Interviewer: What surface of the target does this binder cover?

Designer: A mostly helical, largely hydrophobic patch, fringed with positive charges, near the N-terminus of the acyl-coenzyme A thioesterase PaaI from Actinomycetes. All structures here are predictions, and every outcome is computed from them rather than measured.

Interviewer: The target sequence is: MRVQEIYERSLRVPVVGRTVFSLAAAAKAPYFLSISPKVLELRPNYAEVRVRNWWGTHNHIGTVHAIAAANGLEMAMGVLAEVTIPSRLRWIPKGMQLNYVALSTSSLTAIAETDPEDWLEPGEVPVRVRAVRSDGVTTVEGTITLHLSLR

The starting minibinder, 68 residues long, is: QEFRVTREQAEILADMLEEFLGDPEWAEYYGREFVVTVREDGDRMTVTAQYGPDSRVEFRFVFLDAPQ

In silico complex, binder last:
């Protein structure tokens, strides 16, 4: 069953379904559990993951740690790739370039986005990513590059 | 962690968890292959996802339509 169908089925259980799906997705790579993630949106070429601003994600000055923000962006990329990639292809992350452009003073929405045409054949996919504060300010932005190959 | 849901909702989520966490392709990339079991006991249901002898993730559902 495709990951998009699994996500949509979880939404049949209001509130709890999104939380359970998000924990299950993070459990497949347990490092992501440390950010208490919540998948807010998931569809081909687009994903949003909430990274909570709480003491477990804080740096020494009380903002969301830069690594926790990057972790959220990587998770958003991963779930995006799983709902977007054609069944004949596989993906691996190849690199990440991030700019930290403001302090992450609130919970963050980690957003990943791609162009549909980038998934048609083997090659590279630039996944555009950004982390946005609750007041709409972007705090981290950049690109995660994926490598696509035949399965 | 416990989730308060109806029995029907717990069944929907348990089915979803079995399909999602048991997917070998997802496990291959992120390095996790889960054995998923579902156990129901009275007013609750537990879904356990086990990988290796030392690691597991547990989802506990307590039924809102519990007895008396």
């Amino acid at each position: 069953m495709r990951v998009q169908e699994i996500y949509e089925r979880s939404l049949r259980v209001p509130v709890v379904g999104r939380t359970v799906f998000s924990l299950a997705a993070a459990a497949k790579a347990p490092y992501f559990l440390s950010i208490s993630p919540k998948v807010l949106e998931l569809r081909p070429n687009y994903a949003e993951v909430r990274v909570r601003n709480w003491w477990g994600t804080h740096n020494h000055i009380g903002t969301v740690h830069a690594i926790a923000a990057a972790n959220g962006l990587e998770m958003a990329m991963g779930v995006l790739a799983e709902v977007t990639i054609p069944s004949r292809l596989r993906w691996i992350p190849k690199g990440m370039q991030l700019n930290y452009v403001a302090l992450s003073t609130s919970s963050l929405t980690a957003i990943a986005e791609t162009d549909p045409e980038d998934w048609l054949e083997p090659g590279e996919v630039p996944v555009r990513v950004r982390a946005v504060r609750s007041d709409g300010v972007t705090t981290v932005e950049g690109t995660i590059t994926l490598h696509l190959s035949l399965r | 962690q416990e989730f308060r849901v109806t029995r029907e909702q717990a069944e929907i989520l348990a089915d979803m968890l079995e399909e999602f966490l048991g997917d070998p392709e997802w496990a291959e990339y992120y390095g996790r292959e889960f054995v998923v079991t579902v156990r129901e006991d009275g007013d609750r249901m537990t879904v356990t996802a086990q990988y290796g002898p030392d690691s597991r993730v547990e989802f506990r559902f307590v039924f809102l339509d519990a007895p008396q």

What does the binder substitution F34M do?

Designer: It is predicted to be harmless. In a binder loop, F34 rests against target A27 and K28, while methionine finds no steady partner. The salt bridge from binder D15 to target R9 also goes, so these contacts seem dispensable. A tie is not carried forward, and the starting design remains the running best.

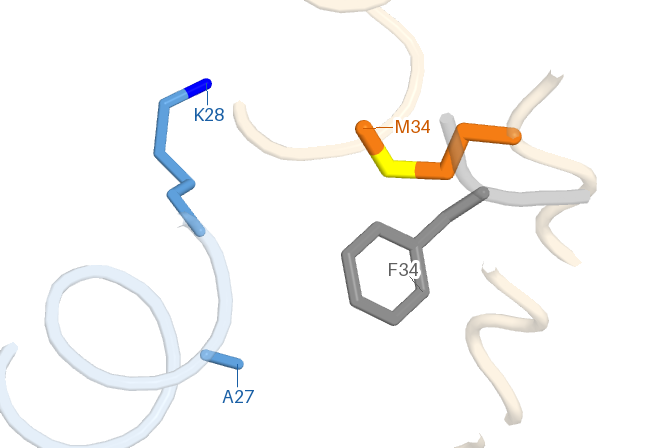
F34M beside target A27 and K28, with the old side chain gray, the new one orange and target residues blue. Throughout, dashed lines are the polar contacts of just the one model drawn; the text follows the consensus of the predictions, so the two can differ.

Interviewer: And E25A, in the binder's second helix?

Designer: The prediction is again harmless, with nothing gained. Glutamate forms a salt bridge with target R151, which alanine only grazes. Binder D15 also loses its bridge to target R9, binder F20 its backbone hydrogen bond to target K28, and binder W26 its contact with target E82.

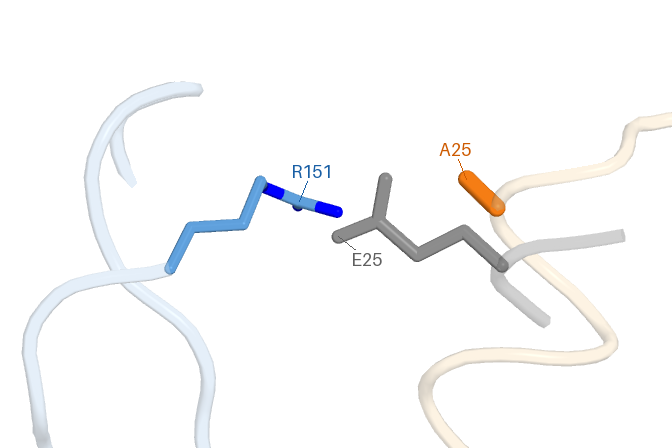
E25A with target R151.

Interviewer: What about V5P, in the first strand?

Designer: That is predicted to be harmful and is dropped. Valine lies against target V16, whereas the mutant cannot be placed reliably on the target. Proline lacks a backbone amide hydrogen and fits strands poorly, so it may disturb the binder's fold.

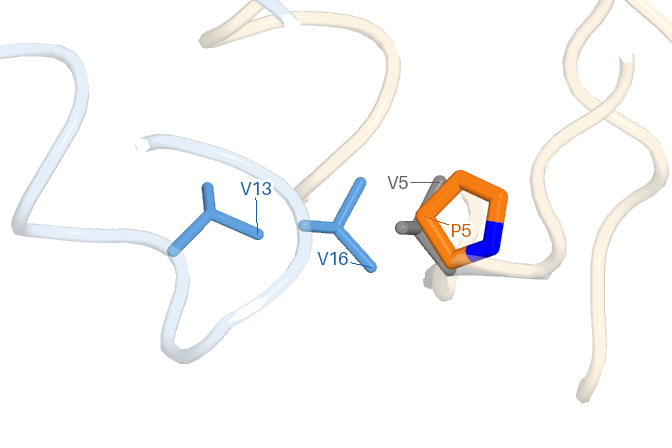
V5P with target V13 and V16.

Interviewer: How does Q9K/E28Q fare?

Designer: It comes out as harmless in the prediction, leaving the running best unchanged. In the first helix, lysine touches target V13 as glutamine does, probably through the carbon stem they share. In the second, E28 only brushes target R90, and glutamine has no lasting contact. Binder D15 loses its bridge to target R9.

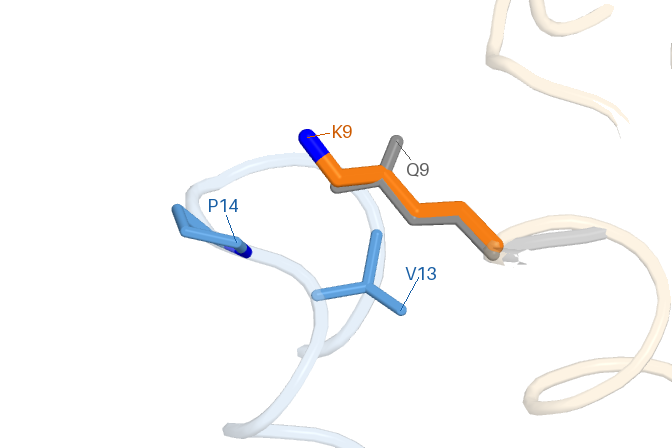
Q9K with target V13 and P14.

Interviewer: What happens with F59W, in the fourth strand?

Designer: This substitution is predicted to be helpful and joins the running best. Tryptophan keeps phenylalanine's contacts with target V20, L23 and A24, and its ring NH allows a hydrogen bond to the backbone of V20. Binder V57 gains target L23, while binder R32 leaves target P30. The larger ring and added bond may explain the gain in this setting.

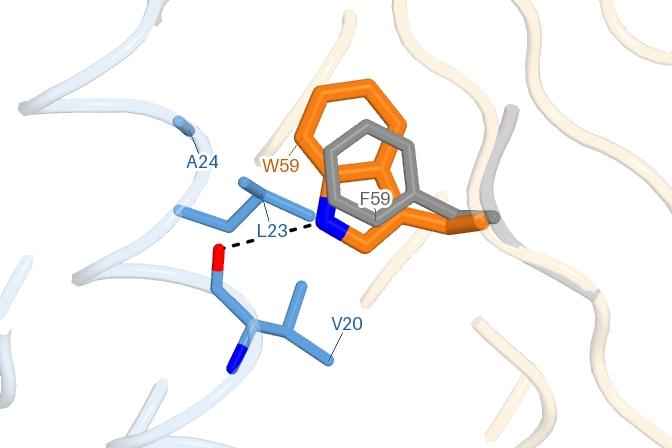
F59W with target V20, L23 and A24.

Interviewer: And Q9E/L21F on top of that?

Designer: The pair is predicted to be helpful, making Q9E/L21F/F59W the running best. Both first-helix positions keep their partners: target V13 for binder position 9, and target A24 and K28 for position 21. Binder V57 loses target L23. An aromatic ring might cover the lysine's stem more fully, and glutamate might suit the positive surroundings, but neither substitution can be credited alone.

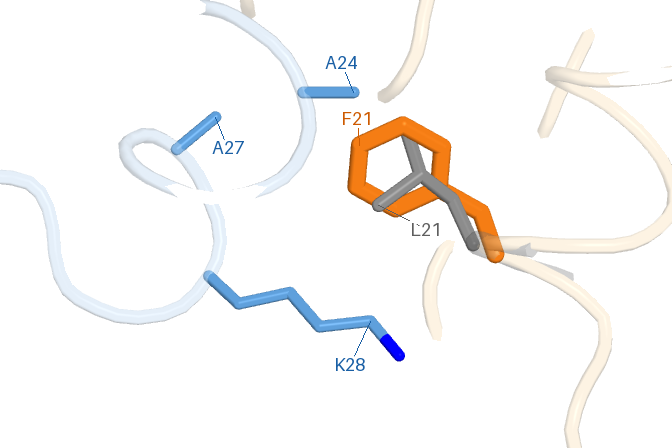
L21F with target A24, A27 and K28.

Interviewer: What does E18K do in the first helix?

Designer: Here it is predicted to be harmless, and it is not kept. Neither side chain holds a contact with the target, although binder V57 regains target L23.

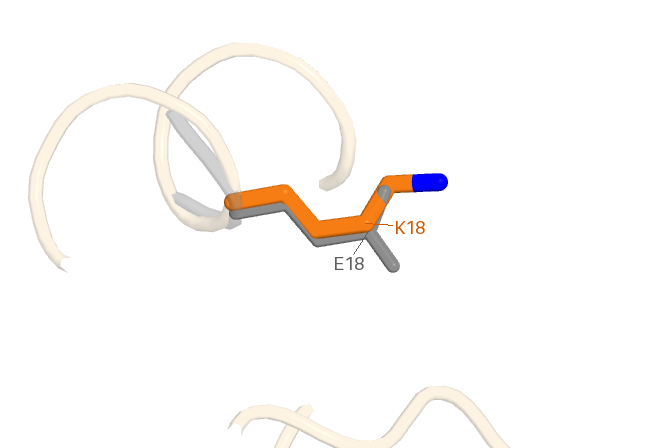
E18K, with no target residue near enough to draw.

Interviewer: How about W26Y, in the second helix?

Designer: Harmless, according to the prediction, so the running best stands. Tryptophan leans on target K28, which the smaller tyrosine hardly reaches. That suggests the contact contributes little.

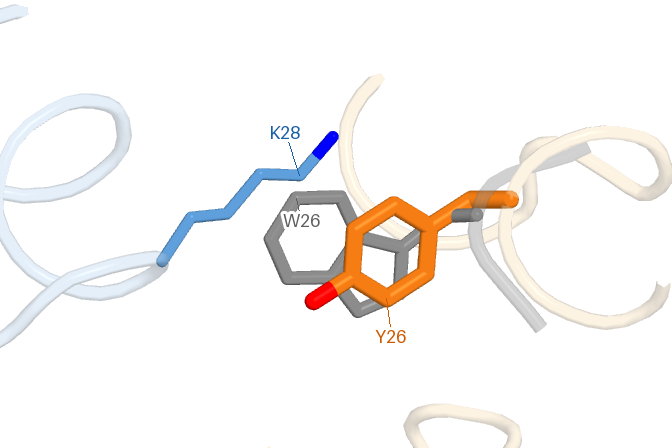
W26Y with target K28.

Interviewer: What comes of E25R/F61I?

Designer: This mutant is predicted to be very harmful and is discarded. Arginine still touches target R151, but a salt bridge gives way to neighbouring positive charges. In the fourth strand, F61 meets target V20 and isoleucine loses that contact, though binder L13 picks it up. Since E25A is tolerated in the starting design, repulsion or the missing ring seems likelier to matter than the lost bridge itself.

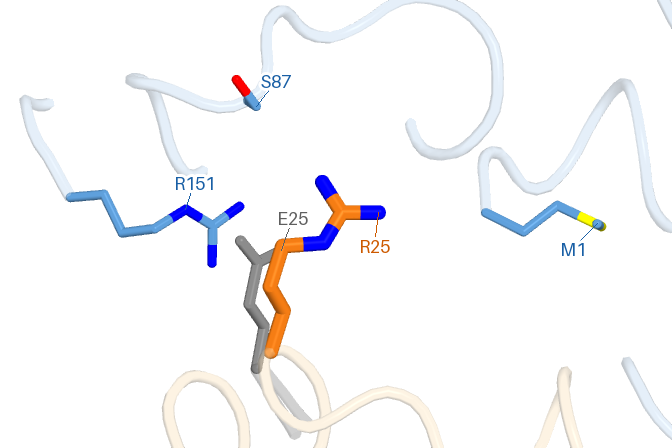
E25R with target M1, S87 and R151.

Interviewer: And L17I/E19W, both in the first helix?

Designer: The prediction is strongly harmful, so neither stays. Isoleucine keeps leucine's contact with target V20. E19 touches target M1 and forms a salt bridge with R9; tryptophan gives up the bridge, spreads across target M1, V3 and I6, and hydrogen bonds to M1's backbone. Binder L13 and M16 gain target V20. However, binder F20 loses target I6, binder F34 loses target K28, and binder W59 loses its hydrogen bond. The new contacts may come at the expense of charge pairing and overall fit, with either substitution possibly responsible.

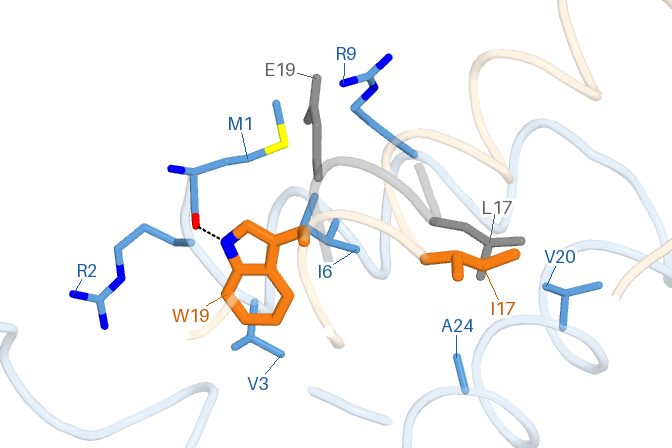
L17I/E19W with target M1, V3, I6, R9 and V20 among the residues drawn.

Interviewer: What about W59F, restoring the original residue?

Designer: It is predicted to be helpful, and the running best becomes Q9E/L21F. Phenylalanine covers the same target V20, L23 and A24 without the hydrogen bond, so that bond appears unnecessary. The preference has reversed since Q9E/L21F arrived, which may reflect a dependence on the surrounding sequence, but the contacts do not explain it.

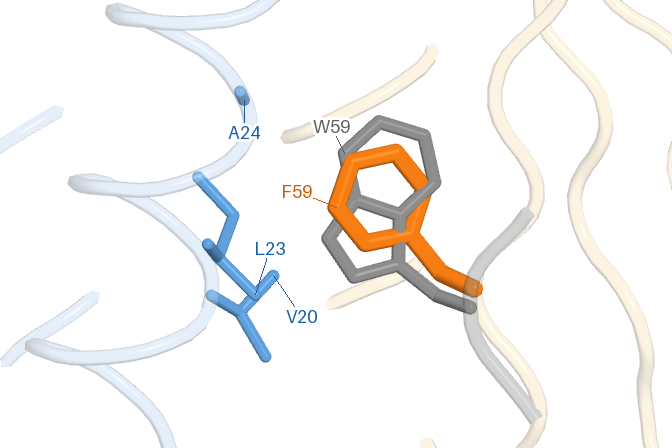
W59F with target V20, L23 and A24.

Interviewer: What does P67N do?

Designer: It is predicted to be harmless and is left out. Neither residue engages the target from this loop at the binder's tail. Binder M16 loses touch with target F21 at no apparent cost.

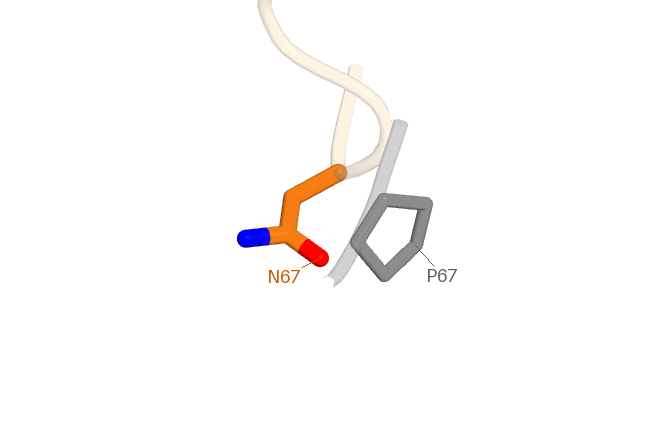
P67N, with no target residue near enough to draw.

Interviewer: How does E9A/F21R turn out?

Designer: Severely harmful, by prediction, and it is set aside. In the running best, binder E9 meets target V13, and binder F21 meets target A24 and K28; the mutant has no dependable placement. Arginine would bring positive charge beside K28, and alanine would offer V13 less surface. Either could contribute.

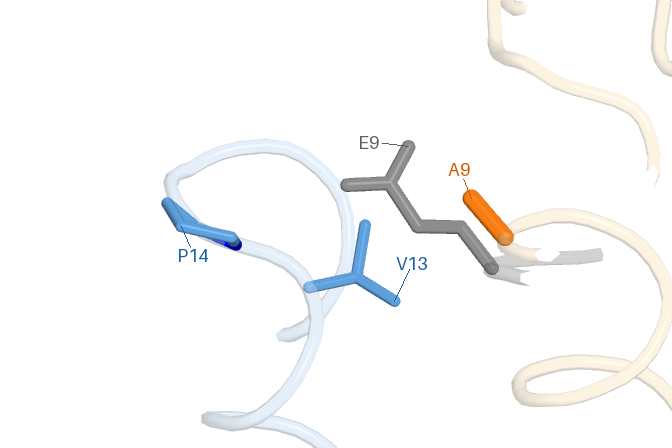
E9A with target V13 and P14.

Interviewer: And E18K, now that the binder has F59?

Designer: This time it is predicted to be harmful, so E18 stays. Neither residue has a steady target partner, and the contacts leave the result unexplained.

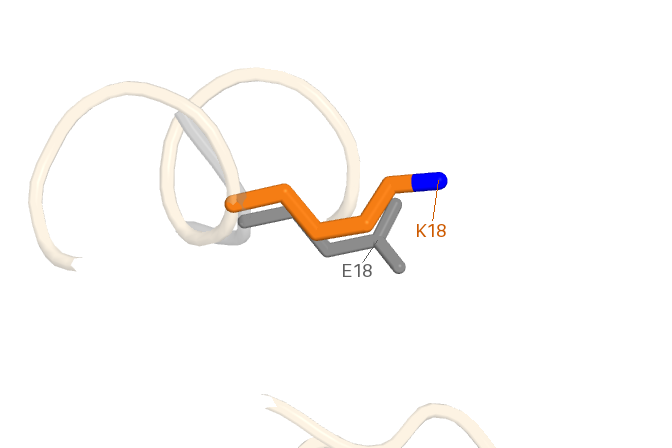
E18K, with no target residue in drawing range.

Interviewer: What about L64I/P67N?

Designer: Together they are predicted to be harmless, and the running best holds. Both loop positions lack stable target contacts before and after, which fits their indifference.

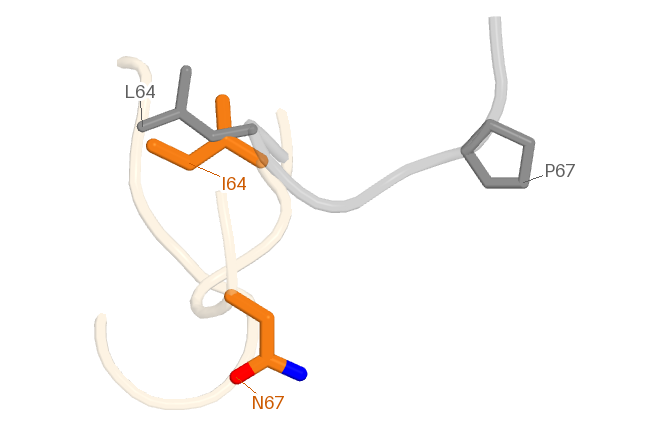
L64I/P67N, with no target residue close enough to show.

Interviewer: And E18K/P67N?

Designer: The combination is predicted to be harmless and is not adopted. Neither position engages the target before or after, though binder E19 loses its salt bridge with target R9. That bridge therefore looks dispensable, and E18K carries no consistent penalty.

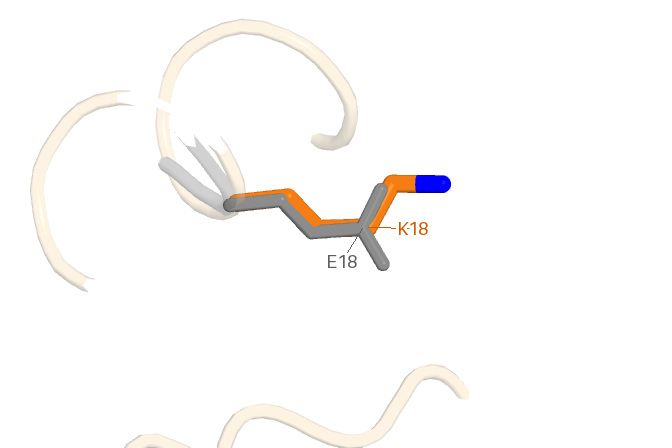
E18K, with no target residue close enough to show.

Interviewer: What happens with L13F/F20V, in the first helix?

Designer: It is predicted to be highly harmful and is rejected. Binder L13 sits against target V13, while binder F20 nestles among target I6, F21, A24, A25 and K28, with a backbone hydrogen bond to K28. The mutant yields no trustworthy arrangement on the target. Valine probably leaves that hollow underfilled, although crowding from the larger F13 could also matter.

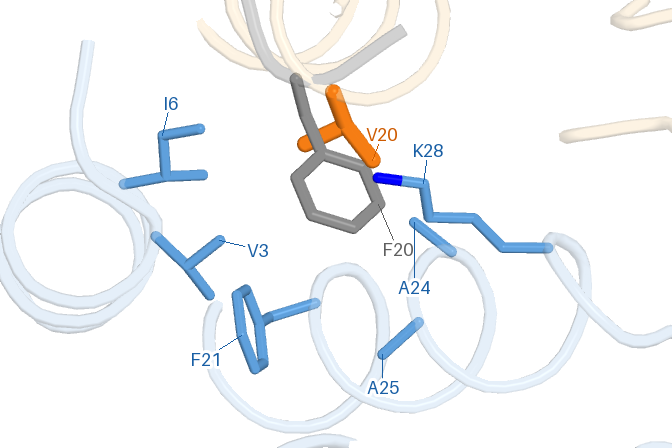
F20V with target V3, I6, F21, A24, A25 and K28.

Interviewer: Which design is best overall?

Designer: The one carrying Q9E/L21F, which is predicted to be far better than the start and has a confidently modelled interface.

Its sequence is: QEFRVTREEAEILADMLEEFFGDPEWAEYYGREFVVTVREDGDRMTVTAQYGPDSRVEFRFVFLDAPQ

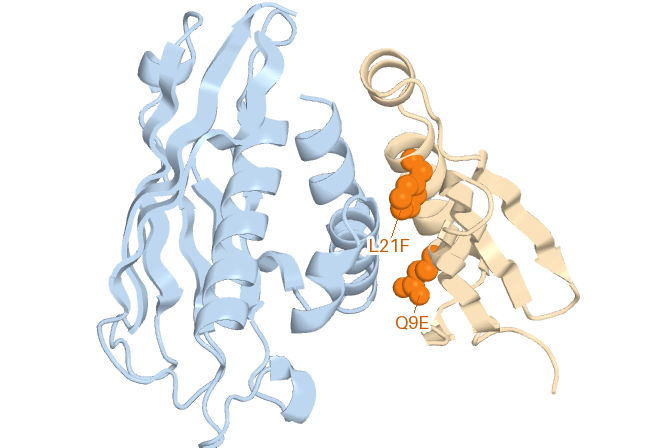
The final complex, with the target pale blue, the binder pale orange and the side chains changed by Q9E/L21F as orange spheres.

Interviewer: So what does this target want from a binder?

Designer: The predictions favor a broad hydrophobic face. From the binder's first helix, aromatic F20 and F21 cover the area around target A24 and K28, M16 meets target I6 and F21, and E9, I12 and L13 gather on target V13. From the strands, F3 and V5 cover target V16, while F59 and F61 reach target V20. Binder position 59 suits an aromatic ring, preferably phenylalanine alongside E9 and F21.

At the edges, binder E19 and E25 pair with target R9 and R151, though either bridge can go without a predicted cost. Binder positions 26 and 34 and the tail tolerate the substitutions tried.

The predictions disfavor proline at binder position 5. With less certainty, because the substitutions come in pairs, they also argue against positive charges facing target K28 or R151, smaller side chains at binder positions 20 and 61, and a bulky ring at position 19.